The target was a bacterial alpha-ribazole phosphatase, and its partner was a helical minibinder of 91 residues. The site consisted largely of loops and short helices, with aromatic and aliphatic side chains set among polar ones. All structures and binding effects described here were predicted by computation, not measured in a laboratory.

Target sequence: MPFDRRRHHRQGGRNLVARLILVRHGETEWNKLARYQGQTDIELNETGIRQAHRAAERLARENVQTIYSSDLKRARATAEIIALKNPNVHTVHSTPLLREMHFGDFEGLTFDQIEERYQLIFSASPSWRSRGPQVRAPNGESIADLARRVDRFWEEVRERLGEETILIVAHGGPLQVLICRLLGIGLEHWWQIRLSGASISILDTHPQGASLALLNSTSHLE

Starting binder sequence: MSLLEIIKKLGKMNREEMIKELEKEVEKASGQEKELLQVILDVVRDNDNMKELKKLMRFAERSLKNGEKLQAIKQVIMWAAAYGERGKIML

Backbone model:
Amino acid sequence: MPFDRRRHHRQGGRNLVARLILVRHGETEWNKLARYQGQTDIELNETGIRQAHRAAERLARENVQTIYSSDLKRARATAEIIALKNPNVHTVHSTPLLREMHFGDFEGLTFDQIEERYQLIFSASPSWRSRGPQVRAPNGESIADLARRVDRFWEEVRERLGEETILIVAHGGPLQVLICRLLGIGLEHWWQIRLSGASISILDTHPQGASLALLNSTSHLE
Amino acid sequence: MSLLEIIKKLGKMNREEMIKELEKEVEKASGQEKELLQVILDVVRDNDNMKELKKLMRFAERSLKNGEKLQAIKQVIMWAAAYGERGKIML
Repeated sequence: MPFDRRRHHRQGGRNLVARLILVRHGETEWNKLARYQGQTDIELNETGIRQAHRAAERLARENVQTIYSSDLKRARATAEIIALKNPNVHTVHSTPLLREMHFGDFEGLTFDQIEERYQLIFSASPSWRSRGPQVRAPNGESIADLARRVDRFWEEVRERLGEETILIVAHGGPLQVLICRLLGIGLEHWWQIRLSGASISILDTHPQGASLALLNSTSHLE
Repeated sequence: MSLLEIIKKLGKMNREEMIKELEKEVEKASGQEKELLQVILDVVRDNDNMKELKKLMRFAERSLKNGEKLQAIKQVIMWAAAYGERGKIML
């Protein structure tokens, strides 16, 4: 039985809480240069490595039991550094399901370079803005495409949920989508959730949903 | 009339003329040409800034002359319409 049989443990199957700790990977050179990274496999820079160590220090007391990460180097390296301070975790479970949105033809470019290349500027309208989650980068993904694979990730993980603390290390896009899904926020609002490099966010999950306990904490990086 | 000739003609029109011509050409078209013309029509219906509409027609014309795939042209137009300057938020 893949379902949590203990949901009826207290006369109704309630009170199972998994703590999700969400970490956006540390800084890369393309972050500094404001280049779209997507699924281009850019590594952490020196600052990003230091940020990952600071996140590891902050999370040492959280009793992390399971670590998942994007399989992209920047996320995996951040996760491995955090694992050093969590001796009960002997592996990082990486997955392509947690990769950043594929930005296709935009990868490696700054916004100004995209404008120069296409010379196409529109004032966004409410009608087109609401379609945003369905719109793909050229030869890439949309937010809706990203959400489908994040949904698959979450479906797989929640079948194994118990009262435990799970760490998820990934990128802005997939973490924003996961937060939207867990809080019942429509995907057209995904951009309104800000996640800084190496930030820590925490959600406590329940059978009926999730509570946002911490969002975009960077106090460990100061 | 080829897709390129349609786009060149549209570039010389005002907005109301663009809409009428696009409605006719979408009705005649099929496949990826129809999809691209429909996206252009949707943008023209929703945007009354003639400078932006002229840039749209120039972009489409350049892209067709350069042999860009119709799907890629469509995707760039849709991205620009959906995000505009807000694309910076994705960085």

At the outset, binder helices 3 and 4 lay along the target stretch from Y118 to R131. Helix 5 placed W79 against target F103 and F106, while helix 6 and the tail reached target Y36, W190 and W191. Each mutant was compared with the parent sequence, meaning the best design up to that point.

## Mutant 1: E52R and L56Q

Judged against the parent sequence, the E52R/L56Q mutant's predicted hold on the target was neither firmer nor looser. In helix 4, R52 kept a hydrogen bond to the backbone of target S123, but both mutated positions lost target F122, and Q56 only grazed target L120. New contacts, including one between binder K55 and target I121, may have compensated. Neither mutation was kept.

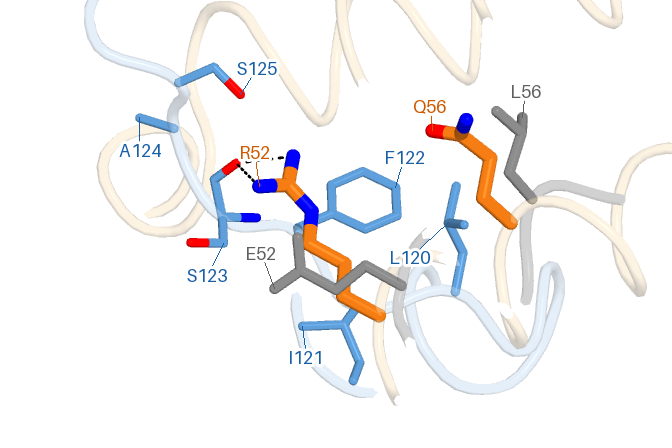
E52R and L56Q beside target L120, F122 and S123, with old side chains in gray, new ones in orange and target residues in blue. Each close-up shows one of several predicted models, with close polar atoms joined by dashes; the text goes by what most predictions agree on, which may be fewer bonds.

## Mutant 2: E52D and I89M

The call for E52D with I89M was that predicted binding stayed flat. The shorter D52 still reached target F122 and the S123 backbone, though it lost the other hydrogen bond to that serine. In helix 6, M89 met target W191 as isoleucine had. Both conservative mutations apparently preserved enough of the original contacts, and the parent stood.

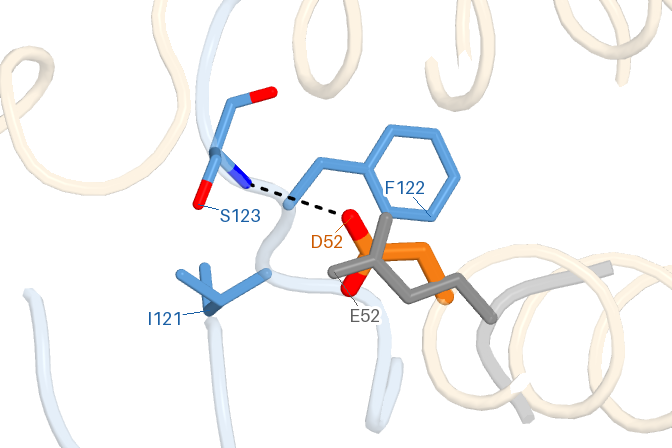
E52D beside target I121, F122 and S123.

## Mutant 3: A82N and R86K

The binder bearing A82N and R86K was predicted to engage the target less tightly than the parent did, and was dropped. In helix 5, N82 added hydrogen bonds to the backbone of target W128 and G132. In helix 6, K86 stayed against target W191 but lay near the positive target R129. Burying an amide may have cost more than its hydrogen bonds repaid, though charge repulsion could also have contributed.

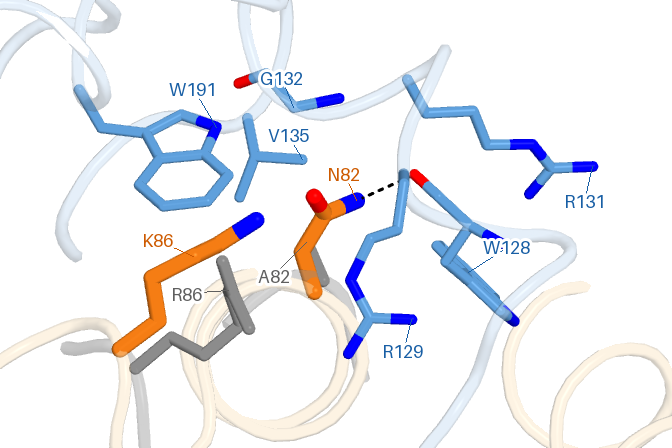
A82N and R86K among target W128, R129, G132, V135 and W191.

## Mutant 4: A80E and E85D

The modelled effect of A80E and E85D was to leave target engagement comparable to the parent's. The binder, however, sat differently. A80 in helix 5 had rested on target L120 and F122, whereas E80 met target F111 and hydrogen-bonded to target Y36. Binder position 85 remained peripheral. The carboxylate perhaps favored a polar partner over the hydrophobic patch. The parent was retained.

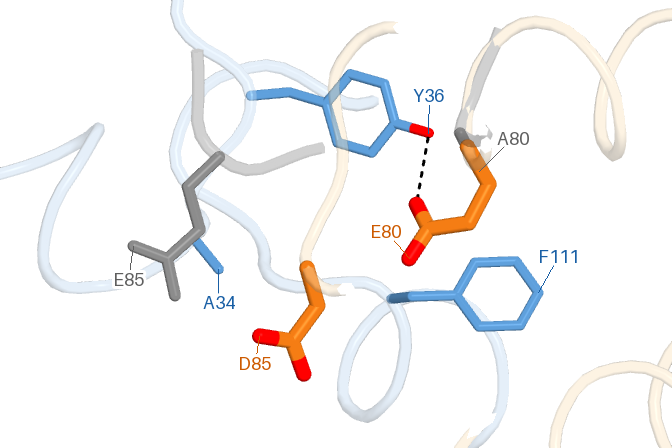
A80E and E85D near target A34, Y36 and F111, with the old binder laid onto the new pose.

## Mutant 5: D42E and A80L

Computed binding after D42E and A80L was on par with that of the parent sequence. In helix 3, E42 preserved the salt bridge to target R131 and added contact with target W128. L80 fitted against target L120 and F122, but binder W79 lost target M101, F103 and R136, possibly cancelling any gain. Neither mutation went forward.

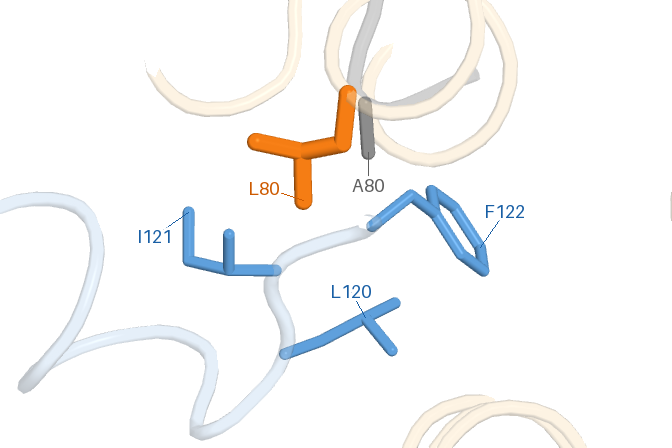
A80L beside target L120, I121 and F122.

## Mutant 6: A80V and A81E

Next to the parent sequence, the A80V/A81E mutant was predicted to bind worse, and it was set aside. V80 kept alanine's partners. E81 gained a backbone-to-backbone hydrogen bond with target S125 but lost target F122, and binder E52 lost its bond to the target S123 backbone. A charge beside aromatic rings was a plausible cause, although valine's branching also suits a helix poorly.

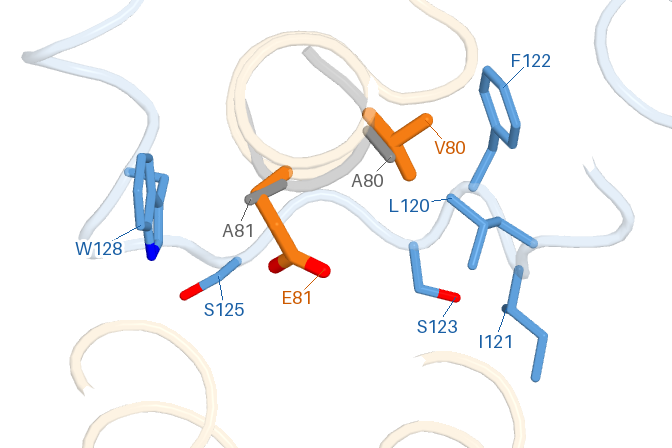
A80V and A81E near target L120, F122, S125 and W128.

## Mutant 7: E52Q and I77Y

Against the parent, the E52Q/I77Y mutant's predicted hold was far looser. Q52 touched target I121 but gave up the hydrogen bonds to target S123. In helix 5, I77 had brushed target L120 and F122, while Y77 found no lasting partner. Binder V43 and L56 also lost target F122, suggesting a disturbance across several helices. Both mutations were discarded.

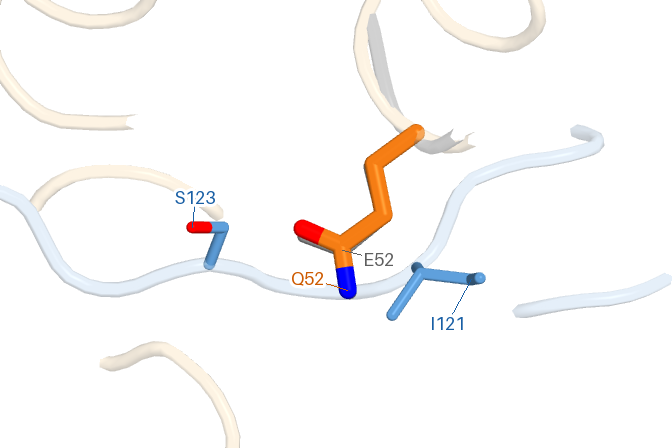
E52Q near target I121 and S123, with the old binder laid onto the new pose.

## Mutant 8: Y83F and R86F

For Y83F with R86F, the prediction was that binding stayed level. Lacking a hydroxyl, F83 in helix 5 lost the hydrogen bond to the backbone of target G132, yet stayed against that residue and reached target V135. F86 left target W191 and only skimmed target R129. The lost contacts seemed dispensable or offset, and the parent was unchanged.

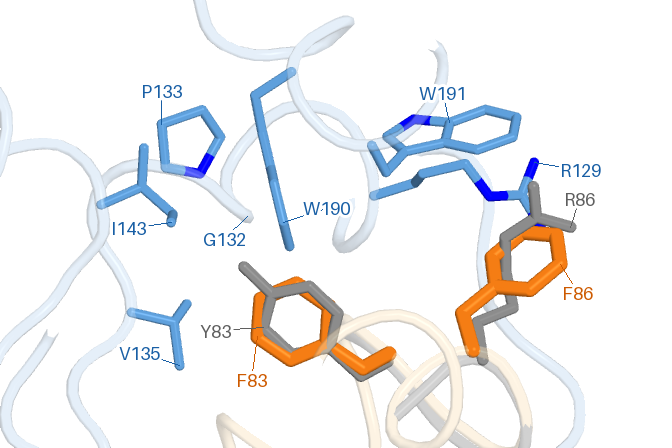
Y83F and R86F among target R129, G132, V135 and W191.

## Mutant 9: Q75H and M78E

The binder bearing Q75H and M78E was predicted to engage the target more tightly than the parent did. In helix 5, H75 traded a hydrogen bond to the target N139 backbone for contact with target R136, while keeping target P138. E78 lay against target W128 and V135 as methionine had, and binder Y83 gained target V135. The flat histidine ring may have fitted this loop better, but the contacts did not single out either mutation. This mutant became the parent sequence.

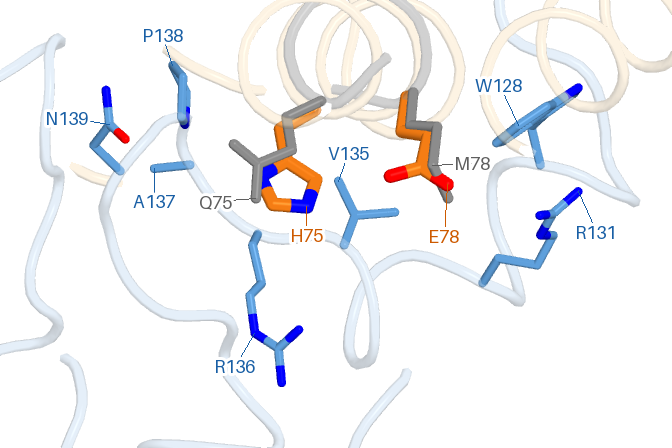
Q75H and M78E beside target W128, V135, R136, P138 and N139.

## Mutant 10: A72D and A80H

With A72D and A80H, modelled target engagement improved relative to the new parent. H80 kept target L120 and F122 and extended to target Y118, plausibly because a polar ring suits a partly exposed aromatic patch. Earlier in helix 5, D72 turned a glancing contact with target P138 into a fuller one, despite lying near the negative target D105. Binder W79 lost target V135, while binder E52 gained target I121. Both mutations joined the parent sequence, their separate contributions unknown.

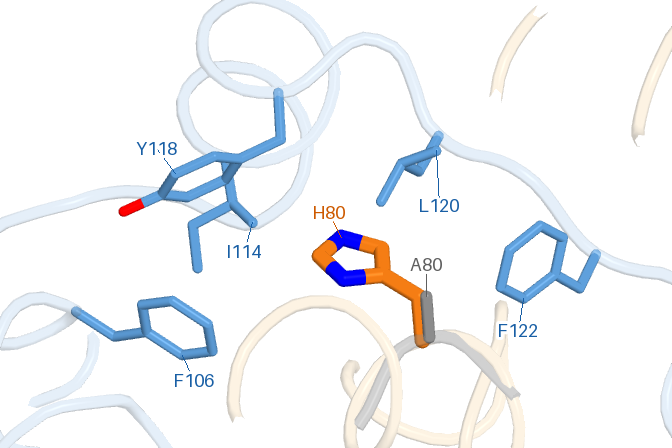
A80H among target F106, I114, Y118, L120 and F122.

## Mutant 11: I77P and G84R

Predicted binding after I77P and G84R was far worse than the parent's. Binder I77 and the loop residue G84 had made only faint target contacts, yet the mutant could not be placed reliably on the target. Proline may have broken helix 5, or replacing glycine may have strained the following turn. Both were rejected.

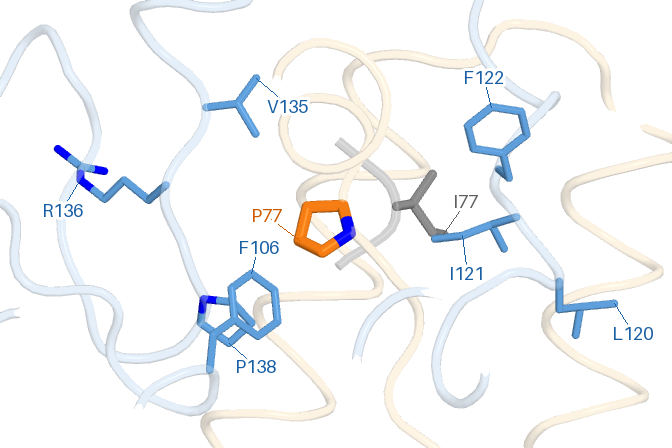
I77P with target F106, L120, F122 and V135.

## Mutant 12: D72Q and A82T

Beside the parent sequence, the D72Q/A82T mutant was expected to bind worse, and it was not kept. Q72 removed the like-charge pairing with target D105 and hydrogen-bonded to target N139, but left target P138. T82 lost target W128, as did binder D46, and binder Y83 lost packing with target G132 and V135. As with A82N, a larger polar residue may have fitted poorly, though neither was tested alone.

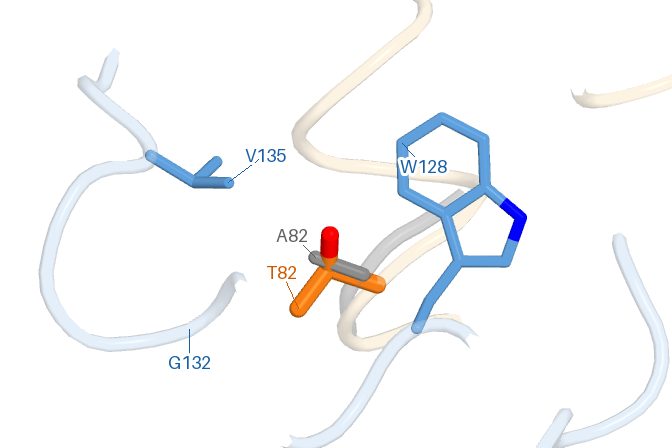
A82T beside target W128, G132 and V135.

## Mutant 13: D46F and W79Y

Judged against the parent, the D46F/W79Y mutant's computed grip was looser. In helix 3, D46 had hydrogen-bonded to target S125 and S127, which a phenylalanine side chain cannot do. Y79 kept target F106 and R136 but lost target M101, F103 and A137, probably because its ring was smaller. Either loss could have explained the result, and the parent stayed.

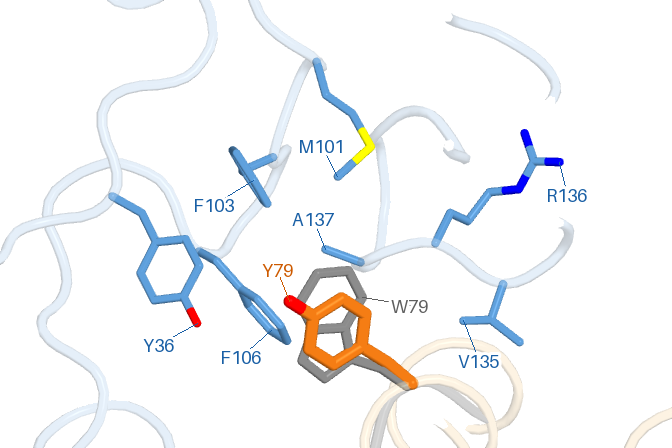
W79Y among target M101, F103, F106, R136 and A137.

## Mutant 14: K55H and L91I

The call for K55H with L91I was no real change in predicted binding. Position 55 in helix 4 remained at the fringe, near target Q119 and L120. The terminal L91 had nestled against target A34, R35 and Y36, which I91 touched only lightly, so a snug fit there appeared unnecessary. Neither mutation was adopted.

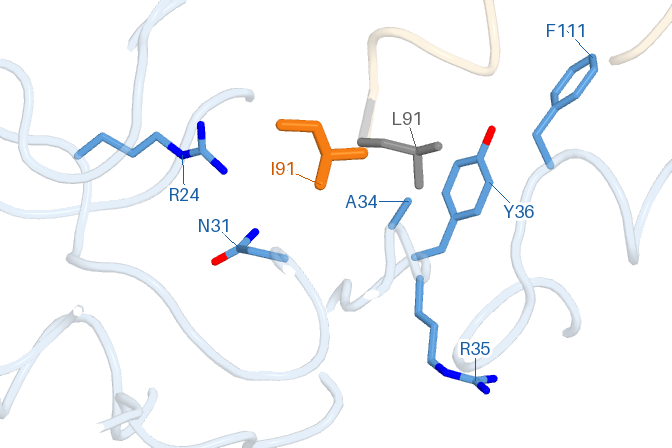
L91I near target R24, N31, A34, R35 and Y36.

## Mutant 15: Y83F and L91I

The binder bearing Y83F and L91I was modelled as engaging the target about as tightly as the parent, which was retained. F83 again lost its hydrogen bond but stayed against target G132, V135 and W190, suggesting that the ring mattered more than the hydroxyl. This time I91 kept leucine's partners and added target F111.

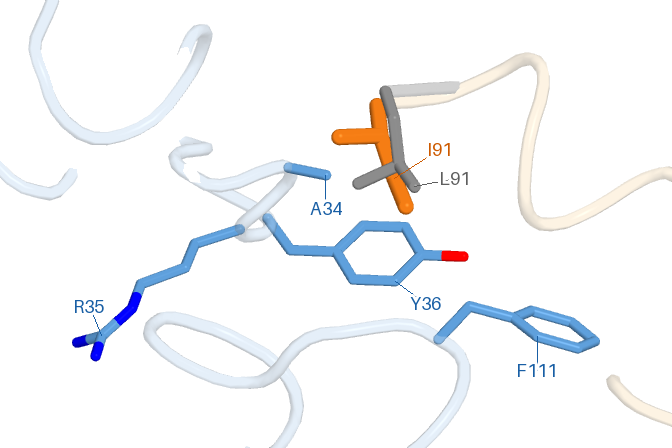
L91I beside target A34, R35, Y36 and F111.

## Mutant 16: L56Y and M90S

The predicted effect of L56Y and M90S was reduced engagement relative to the parent. In helix 6, M90 had lain against target F103 and W190, which the small, polar S90 scarcely reached. Y56 kept target L120 but lost target F122, as did binder V43 and E52. Hydrophobic contact thus thinned in two places, either of which may have mattered. Both mutations were dropped.

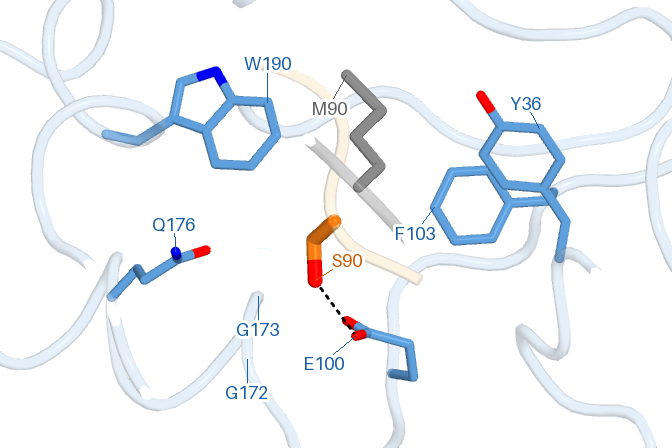
M90S among target Y36, E100, F103, Q176 and W190.

## What the predictions favored

The best design carried A72D, Q75H, M78E and A80H, all in helix 5. It was predicted to bind far better than the starting binder, with a confidently modelled interface.

Final binder sequence: MSLLEIIKKLGKMNREEMIKELEKEVEKASGQEKELLQVILDVVRDNDNMKELKKLMRFAERSLKNGEKLQDIKHVIEWHAAYGERGKIML

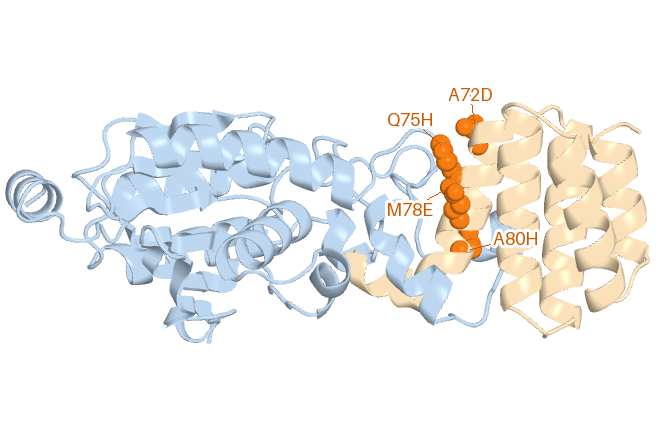
The whole final complex, with the target in pale blue, the binder in pale orange and the side chains that differ from the start as orange spheres.

The predictions favored a helix 5 rich in rings: tryptophan at binder position 79 for target F103 and F106, and tyrosine or phenylalanine at 83 for target G132 and V135. The gains came in pairs, H75 with E78 along target W128 and V135 to P138, and D72 with H80 at target P138 and Y118. Alanine was preferred at binder positions 81 and 82, beside target W128.

Around that helix, the favored binder had an acid at 42 for target R131, aspartate at 46 for target S125 and S127, and a residue at 52 that kept its hydrogen bond to the target S123 backbone. Hydrophobic binder residues V43, L56 and F59 covered target Y118, L120 and F122, while binder M90 spanned target F103 and W190. Binder positions 55, 89 and 91 tolerated the replacements tried.

Because mutations were paired, the cautions remained inferences. The predictions argued against proline or tyrosine at binder position 77, arginine at 84, larger polar residues at 81 or 82, smaller ones at 79 or 90, and giving up contact with target F122 without compensation.